# Side-chain swaps in a minibinder against the GldM C-terminal domain-containing protein

The target is the gliding motility-associated protein GldM C-terminal domain-containing protein from Flavobacteriia.

Target sequence: MNNKTKVLSVFLLILVISCKSDKTTITTYNSDEHVIIRINKKFKKIFRVNIPIKIKVKNNSIEKKSFIKIDYEYNPYSKGIGEDVYRLQGEESIKIKNNEKKTIAPYNCIDYLIYSWFRLDTLEVTQKEFKLYIEKMLVEKKDTLHIGTVKEFKIKHKELFEKLTNNDSISIQFLDDDKLGERITVPVKW

Starting binder sequence: SLEELIKEIKELLVKLAKKSEDKSERGEKIFENFKALSKYADSEEHAENLAKESIEKLKEILSMD

Modelled complex:
Amino acid sequence: MNNKTKVLSVFLLILVISCKSDKTTITTYNSDEHVIIRINKKFKKIFRVNIPIKIKVKNNSIEKKSFIKIDYEYNPYSKGIGEDVYRLQGEESIKIKNNEKKTIAPYNCIDYLIYSWFRLDTLEVTQKEFKLYIEKMLVEKKDTLHIGTVKEFKIKHKELFEKLTNNDSISIQFLDDDKLGERITVPVKW
Amino acid sequence: SLEELIKEIKELLVKLAKKSEDKSERGEKIFENFKALSKYADSEEHAENLAKESIEKLKEILSMD
Repeated sequence: MNNKTKVLSVFLLILVISCKSDKTTITTYNSDEHVIIRINKKFKKIFRVNIPIKIKVKNNSIEKKSFIKIDYEYNPYSKGIGEDVYRLQGEESIKIKNNEKKTIAPYNCIDYLIYSWFRLDTLEVTQKEFKLYIEKMLVEKKDTLHIGTVKEFKIKHKELFEKLTNNDSISIQFLDDDKLGERITVPVKW
Repeated sequence: SLEELIKEIKELLVKLAKKSEDKSERGEKIFENFKALSKYADSEEHAENLAKESIEKLKEILSMD
């Protein structure tokens, strides 16, 4: 075996190893959907803020990947628990059961829309920002209200938005041979 | 045991339902997450750890205003 053949073999092995860096990736991106608020009519207070975010899940491997649970992870838990998840398909968003096994073909991507369930505290200083919305919801007898895009909400309620969304992440629990495998967590970039 | 931990989860869900609709809905999300993950746990010990994590989250919700 000559030296040029050995060098080529090592080089090809390095290339194969590099190509096998096939982490499944999760990236966040902005949504044009509205922020939604929910009222407790008895106490006349907003108790939930749903803020949408989109994610792209890319399978960078030759093998089909299976996963369960797309979680919005609040930090700390007192900021919220729960989420609604929609699969994006063309112009449609289809609400999914987050507790069912999901699959993604080799080298494929799937996009999801996630509505977080932020808890809104009942302090008067916080609720004051929503006074006009609360009045509208009570008059119109609405349990929920769309209050503009995330971009608009960030501008109008900058300090609150930062307080709600700081240090949050999204996690996906992958399966390995129908058992719990790797859990991939990425920060949410607003 | 796993059976005892699940009974504790269910008792916490009852307490959350008495507190508010919001706490009840968040508690149900935690329980559904536990059930989904425990289906694929690789051992009873793993499922017990998932249950303990769920209990911790349920107790935190219960302590909120």

All structures and binding outcomes here are computed predictions, not measurements.

## Round 1: R26F

On binder helix 2, R26 lies against target I81 and W117 and hydrogen-bonds to their backbones, despite the nearby positive charge of target R48. Is R26F deleterious to binding?

Prediction: Yes, strongly deleterious.

F26 still meets I81 and W117 and adds target R119, but its ring cannot supply the hydrogen bonds. These probably matter more than relief from charge repulsion.

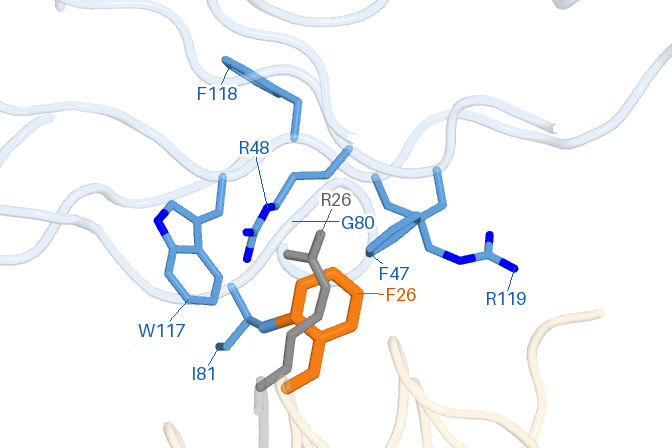
R26F near target I81, W117 and R119, with the old side chain gray, the new one orange and target residues blue. In every panel, a dashed line is a polar contact in that particular model; a bond that most other predictions lack is treated as absent in the text.

## Round 2: Y40V+M64F

Binder Y40, on helix 2, nestles among target I68, L175, D178, K179 and L180. M64, in the binder's tail, touches target S78 and R119. What outcome do you expect from Y40V+M64F relative to the parent sequence?

Prediction: Binding is likely much impaired.

The model cannot place this binder reliably, so contacts offer no explanation and neither swap can be singled out.

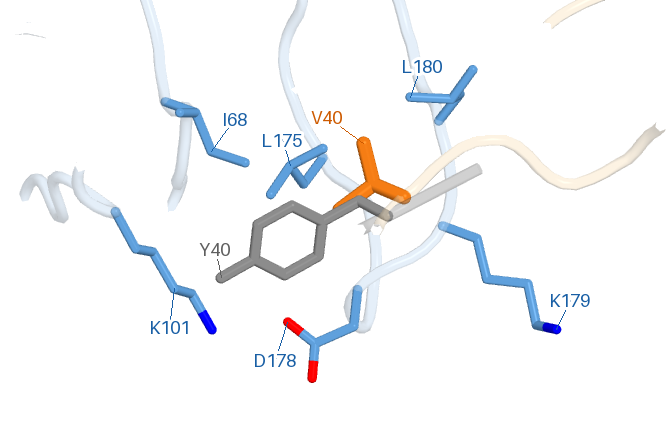
Y40V with target I68, L175 and L180.

## Round 3: E21L+E25N

Binder E21 and E25, on helix 2, both form salt bridges with target R38. E25 also pairs with target R48 and leans on W117. Would you expect E21L+E25N to help engagement?

Prediction: No, it should hinder engagement.

Neither replacement keeps a stable contact, the binder shifts, and its D22 leaves target F47 and R48. Removing negative charge beside these arginines plausibly loosens the area.

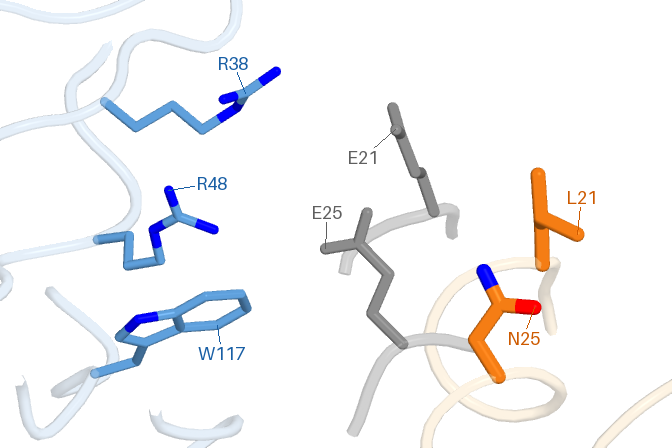
E21L+E25N with target R38, R48 and W117.

## Round 4: E32D

Binder E32, on helix 2, only grazes target N99. Suppose you are deciding whether to order E32D: does it bind better or worse than the parent sequence?

Prediction: Neither, it is about the same.

D32 grazes N99 too, suggesting that side-chain length matters little here. The swap is not kept.

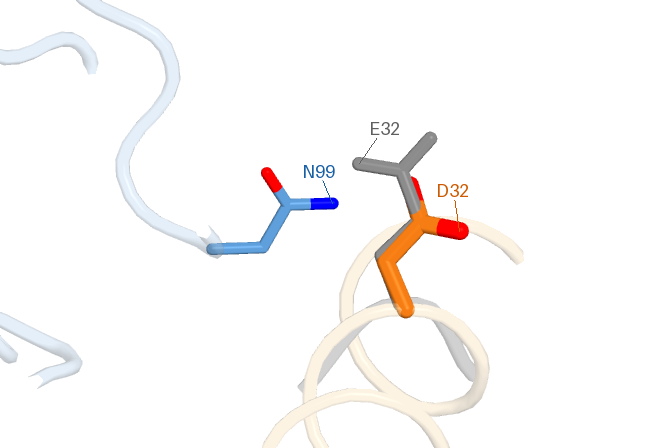
E32D beside target N99.

## Round 5: E56S

Binder E56, on helix 3, has no lasting contact with the target. Is binding worse or better with E56S?

Prediction: Neither; essentially unchanged.

Serine also stays clear of the target, which likely explains the indifference. The starting design remains the parent sequence.

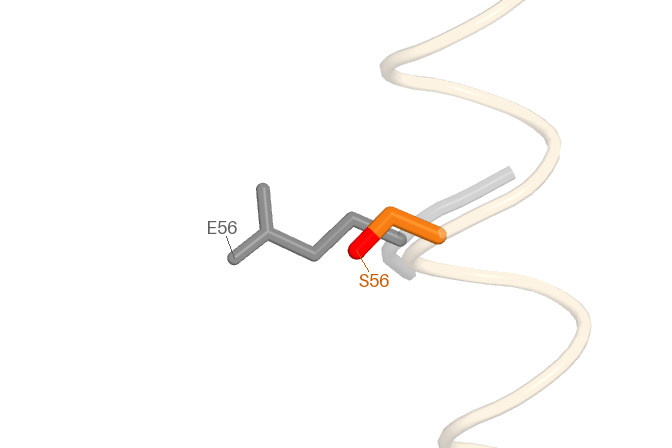
E56S, with no target residue near enough to show.

## Round 6: E32D+D65Q

Binder E32 brushes target N99, while the binder's last residue, D65, hydrogen-bonds through its backbone to target R119. Is E32D+D65Q deleterious to binding?

Prediction: Yes, severely so.

D32 still brushes N99, but Q65 disengages, and binder D22 switches from target R48 to R119. Since E32D alone is neutral, D65Q is the likely cause, perhaps because it removes a negative charge near R119.

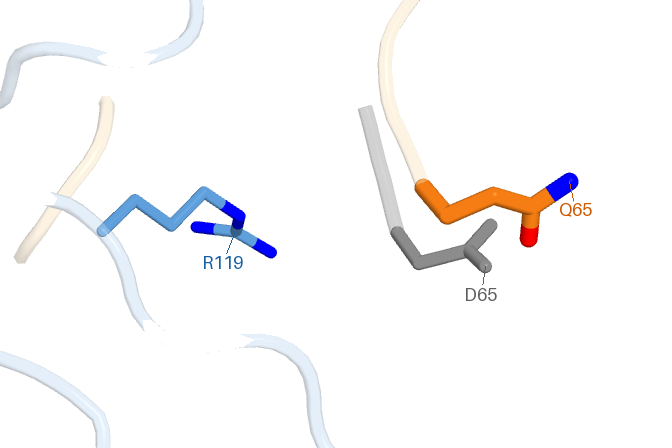
D65Q with target R119.

## Round 7: L37Q

Binder L37, on helix 2, rests against target K69, Q173 and L180. Would you expect L37Q to help the binder engage?

Prediction: No, it should greatly hinder engagement.

Q37 only skims target Q173, L180 and R183, and the salt bridges from binder E21 and D22 disappear. A polar amide seems a poor replacement for leucine's hydrophobic packing.

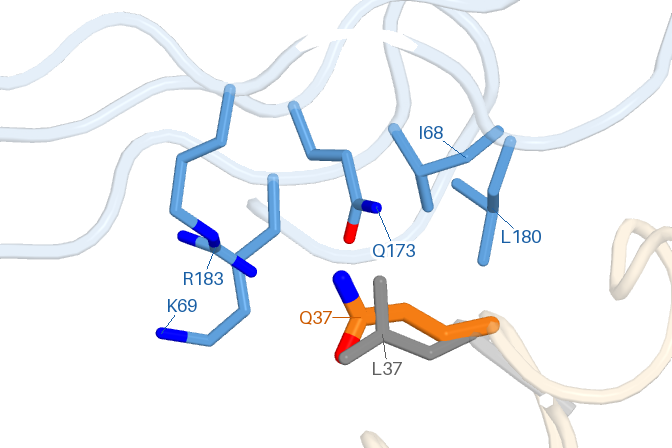
L37Q with target K69, Q173, L180 and R183.

## Round 8: E25V+Y40F

Binder E25 pairs with target R38 and R48 and touches W117, while binder Y40 covers the patch around target I68, L175 and L180. If you ordered E25V+Y40F, should it bind better or worse than the parent sequence?

Prediction: Worse; expected binding drops sharply.

No dependable bound arrangement emerges. Losing the charge, the tyrosine hydroxyl or both could be responsible.

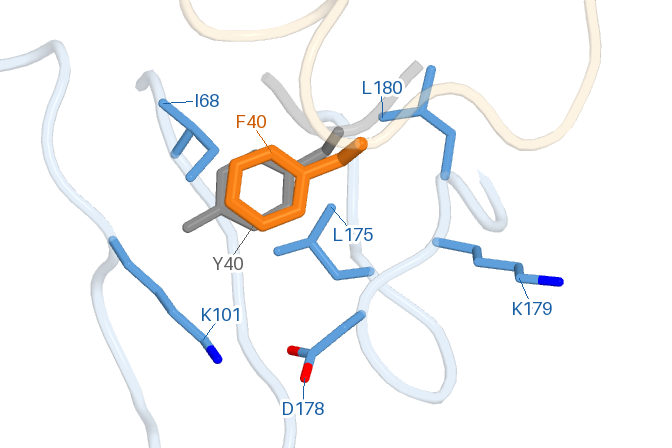
Y40F with target I68, L175, D178 and L180.

## Round 9: R26E+Y40V

Binder R26 bonds to the backbones of target I81 and W117. Binder Y40 contacts target I68, L175 and D178 through L180. Is binding worse or better with R26E+Y40V?

Prediction: Far worse.

E26 touches I81 and pairs with target R119, but loses the backbone bonds. V40 retains L175 and L180, including a backbone-to-backbone bond with L180, yet misses the rest of the patch. Either loss could contribute.

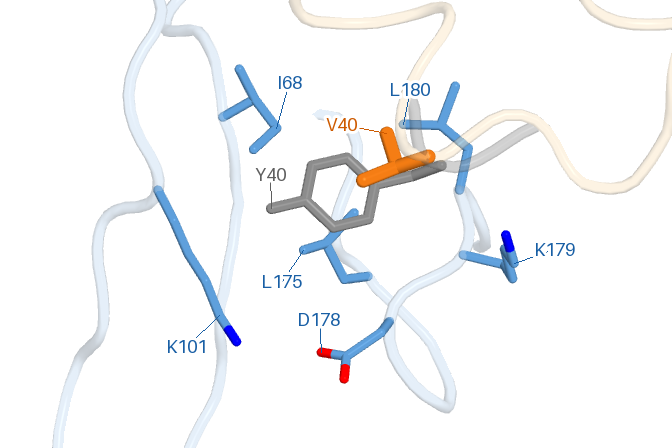
Y40V with target I68, L175, K179 and L180.

## Round 10: D22E+E25K

On helix 2, binder D22 touches target F47 and pairs with R48, while binder E25 meets target R38, R48 and W117. Is D22E+E25K deleterious to binding?

Prediction: Yes, highly deleterious.

E22 pairs with target R119 instead, K25 finds no stable partner, and binder R26 loses its bond to target I81. Lysine is plausibly repelled by the arginines, though the longer acid may share the blame.

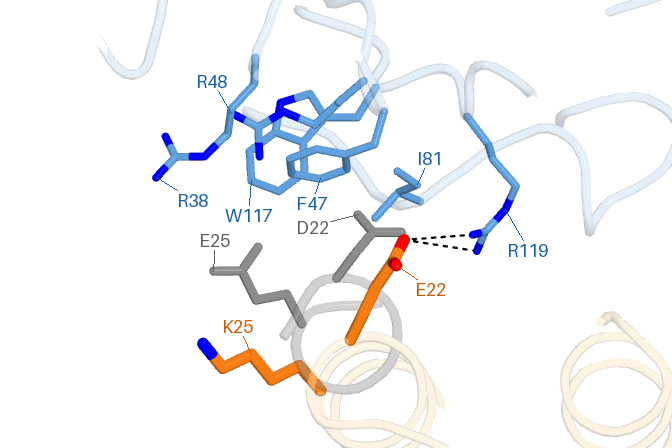
D22E+E25K with target R38, F47, R48 and R119.

## Round 11: N33Q

Binder N33, midway along helix 2, lies against target K69 and hydrogen-bonds to it. How should N33Q compare with the parent sequence?

Prediction: Binding is likely improved.

Q33 keeps K69 and adds hydrogen bonds to target E83 and the backbone of target N98. The extra methylene probably brings the amide within reach. Binder E21 and E25 lose their bridges to target R38, suggesting that those are dispensable. N33Q joins the parent sequence.

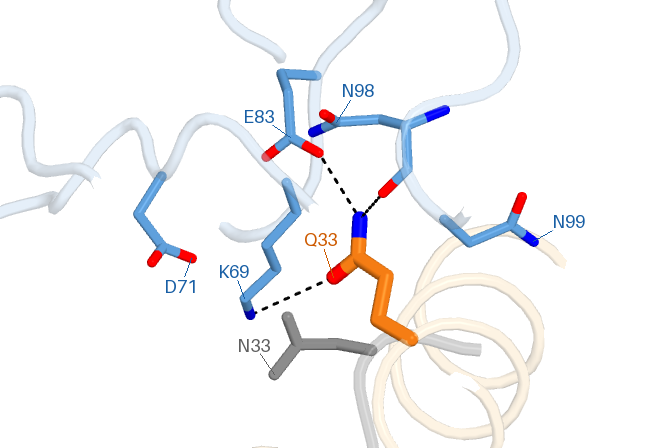
N33Q with target K69, E83 and N98.

## Round 12: E25D+I61E

Binder E25 now contacts target R48 and W117, and I61, on binder helix 3, presses against target I81. Would you expect E25D+I61E to help engagement?

Prediction: No, it should hinder engagement severely.

D25 holds no contact, and E61 trades I81 for a salt bridge with target R119. Shorter reach at 25, lost hydrophobic packing at 61, or both may outweigh that bridge.

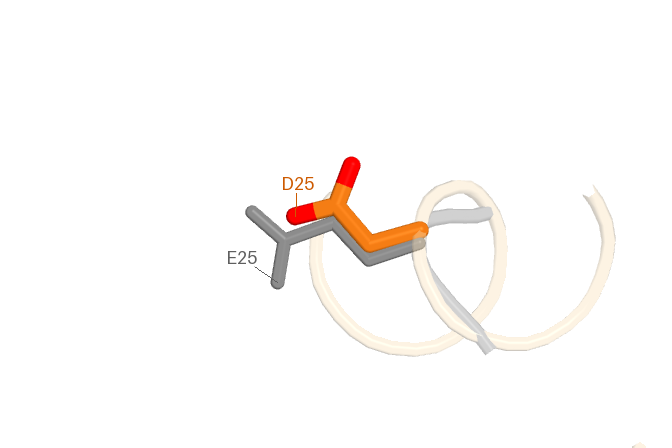
E25D, with the old binder overlaid on the new pose and no target residue near enough to show.

## Round 13: R26F

With Q33 in place, binder R26 still bonds to the backbones of target I81 and W117 and leans on W117. Would R26F, ordered on this background, bind better or worse than the parent sequence?

Prediction: Worse; modelled binding falls steeply.

F26 settles against target I81 and G82. Its neighbours differ from those in round 1, but the same hydrogen bonds vanish, strengthening the case that they matter.

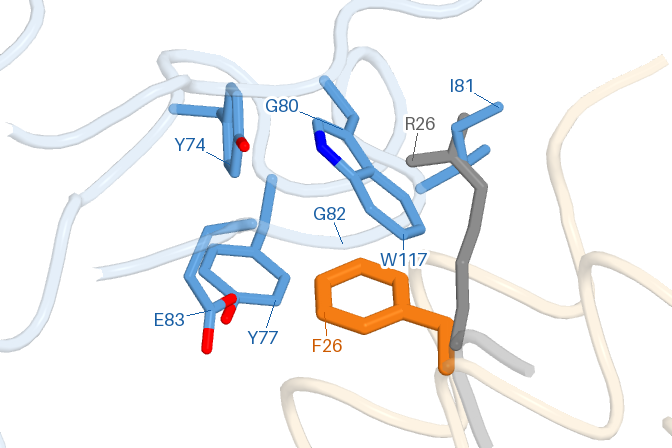
R26F with target I81, G82 and W117.

## Round 14: E32D+M64F

Binder E32 skims target N99, and binder M64 lies across target S78, G80 and R119. Is binding worse or better with E32D+M64F?

Prediction: Better.

D32 remains peripheral and F64 keeps methionine's partners, while binder D65 gains a salt bridge to target R119 and a hydrogen bond to T122. E32D alone is neutral in round 4, so M64F probably drives the gain, perhaps by steadying the tail with a rigid ring. If so, Y40V is the likelier problem in round 2. Both E32D and M64F enter the parent sequence.

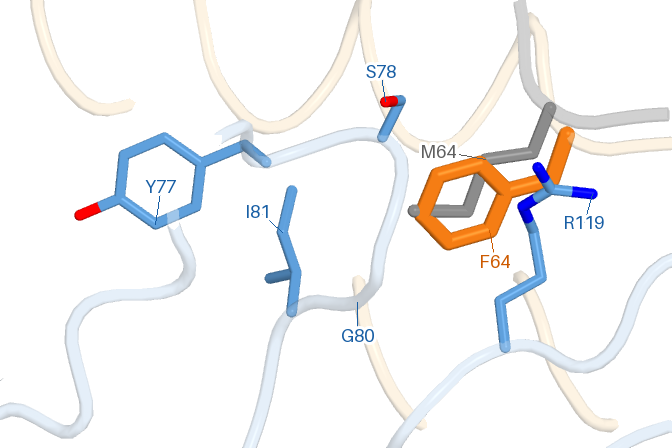
M64F with target S78, G80 and R119.

## Round 15: L37I

Binder L37 now sits against target I68, K69 and L180. Is L37I deleterious to binding?

Prediction: No, it is neutral.

I37 keeps K69 and L180 but loses I68, and binder E25 regains target R38. Unlike glutamine, isoleucine preserves the hydrophobic character this position appears to need. The parent sequence retains L37.

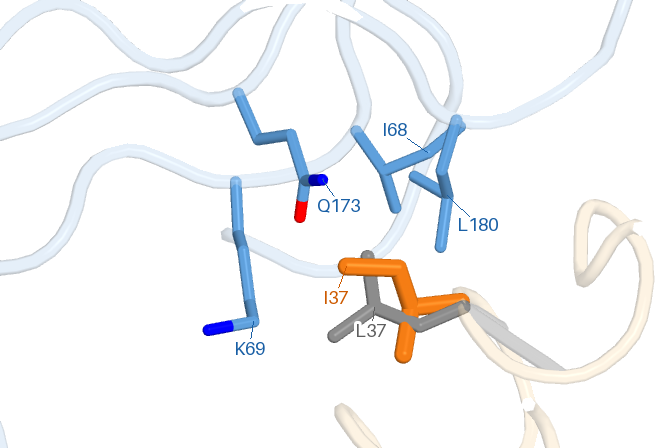
L37I with target I68, K69 and L180.

## Round 16: R26W+K29Y

Binder R26 bonds to the target backbone at I81 and W117. One helical turn along, K29 bonds to the backbone of target E83, pairs with D84 and touches W117. What is the expected outcome of R26W+K29Y relative to the parent sequence?

Prediction: Binding is likely greatly impaired.

W26 rests on target W117 and R119. Y29 meets target I81, G82 and W117 and hydrogen-bonds to E83. This packing apparently cannot replace arginine's backbone bonds and lysine's salt bridge, though each swap's share is unknown.

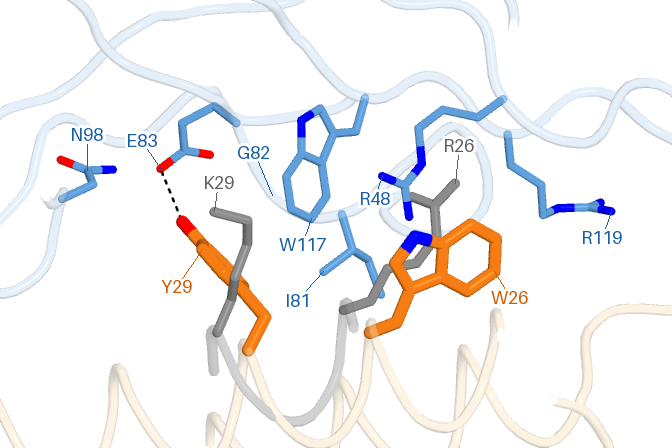
R26W+K29Y with target I81, E83, W117 and R119.

## Round 17: R26F+E60Y

Binder R26 holds the backbones of target I81 and W117, while E60, on binder helix 3, touches target Y77, S78 and I81. Would you expect R26F+E60Y to help the binder engage?

Prediction: No, it should hinder engagement a great deal.

Y60 keeps those neighbours and adds a bond to the S78 backbone. F26 lies on target I81 and G82 without hydrogen bonds, and binder E25 loses target R48 and W117. Given its earlier results, R26F could explain the drop, leaving the effect of E60Y unresolved.

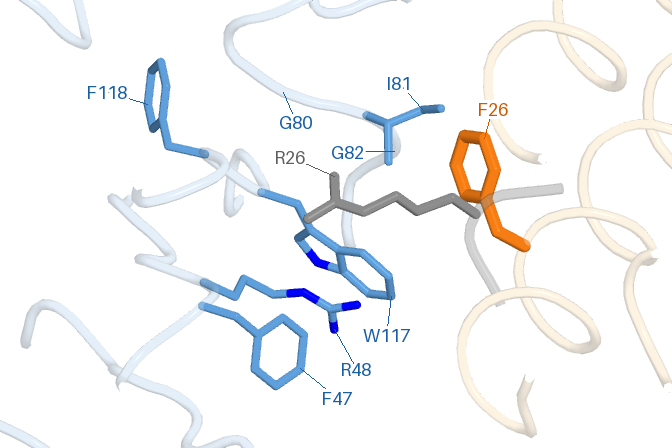
R26F with target R48, I81, G82 and W117.

## The resulting design

The best design overall is N33Q+E32D+M64F, predicted to bind far better than the start, with a confidently modelled interface.

Final sequence: SLEELIKEIKELLVKLAKKSEDKSERGEKIFDQFKALSKYADSEEHAENLAKESIEKLKEILSFD

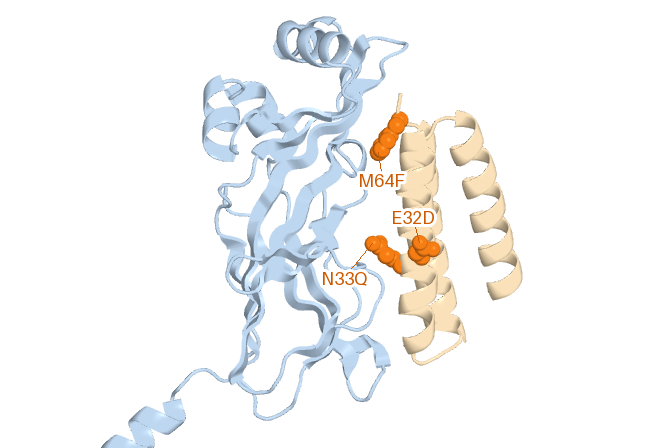
The whole final complex, with the target pale blue, the binder pale orange and the side chains changed by N33Q+E32D+M64F as orange spheres.

## What this target wants from a binder

Along binder helix 2, the predictions favor polar side chains that reach specific partners. Arginine at 26 bonds to the target backbone at I81 and W117, and glutamine at 33 spans target K69 and E83. They also favor keeping binder D22 and E25 beside target R48, and binder K29 beside target D84, although these positions change only in paired swaps.

Further along, the models prefer leucine or isoleucine at 37 and, again on paired evidence, tyrosine at 40, both against target L180. Near the binder's end, they support keeping hydrophobic I61 against target I81, also a tentative lesson, with phenylalanine at 64 and aspartate at 65 beside target R119. Binder positions 32 and 56 tolerate the swaps tried.

The predictions argue against an aromatic ring at 26, a polar side chain at 37, and removing the acids that face target R48 and R119. They also suggest caution whenever a new contact comes at the cost of established backbone hydrogen bonds or hydrophobic packing.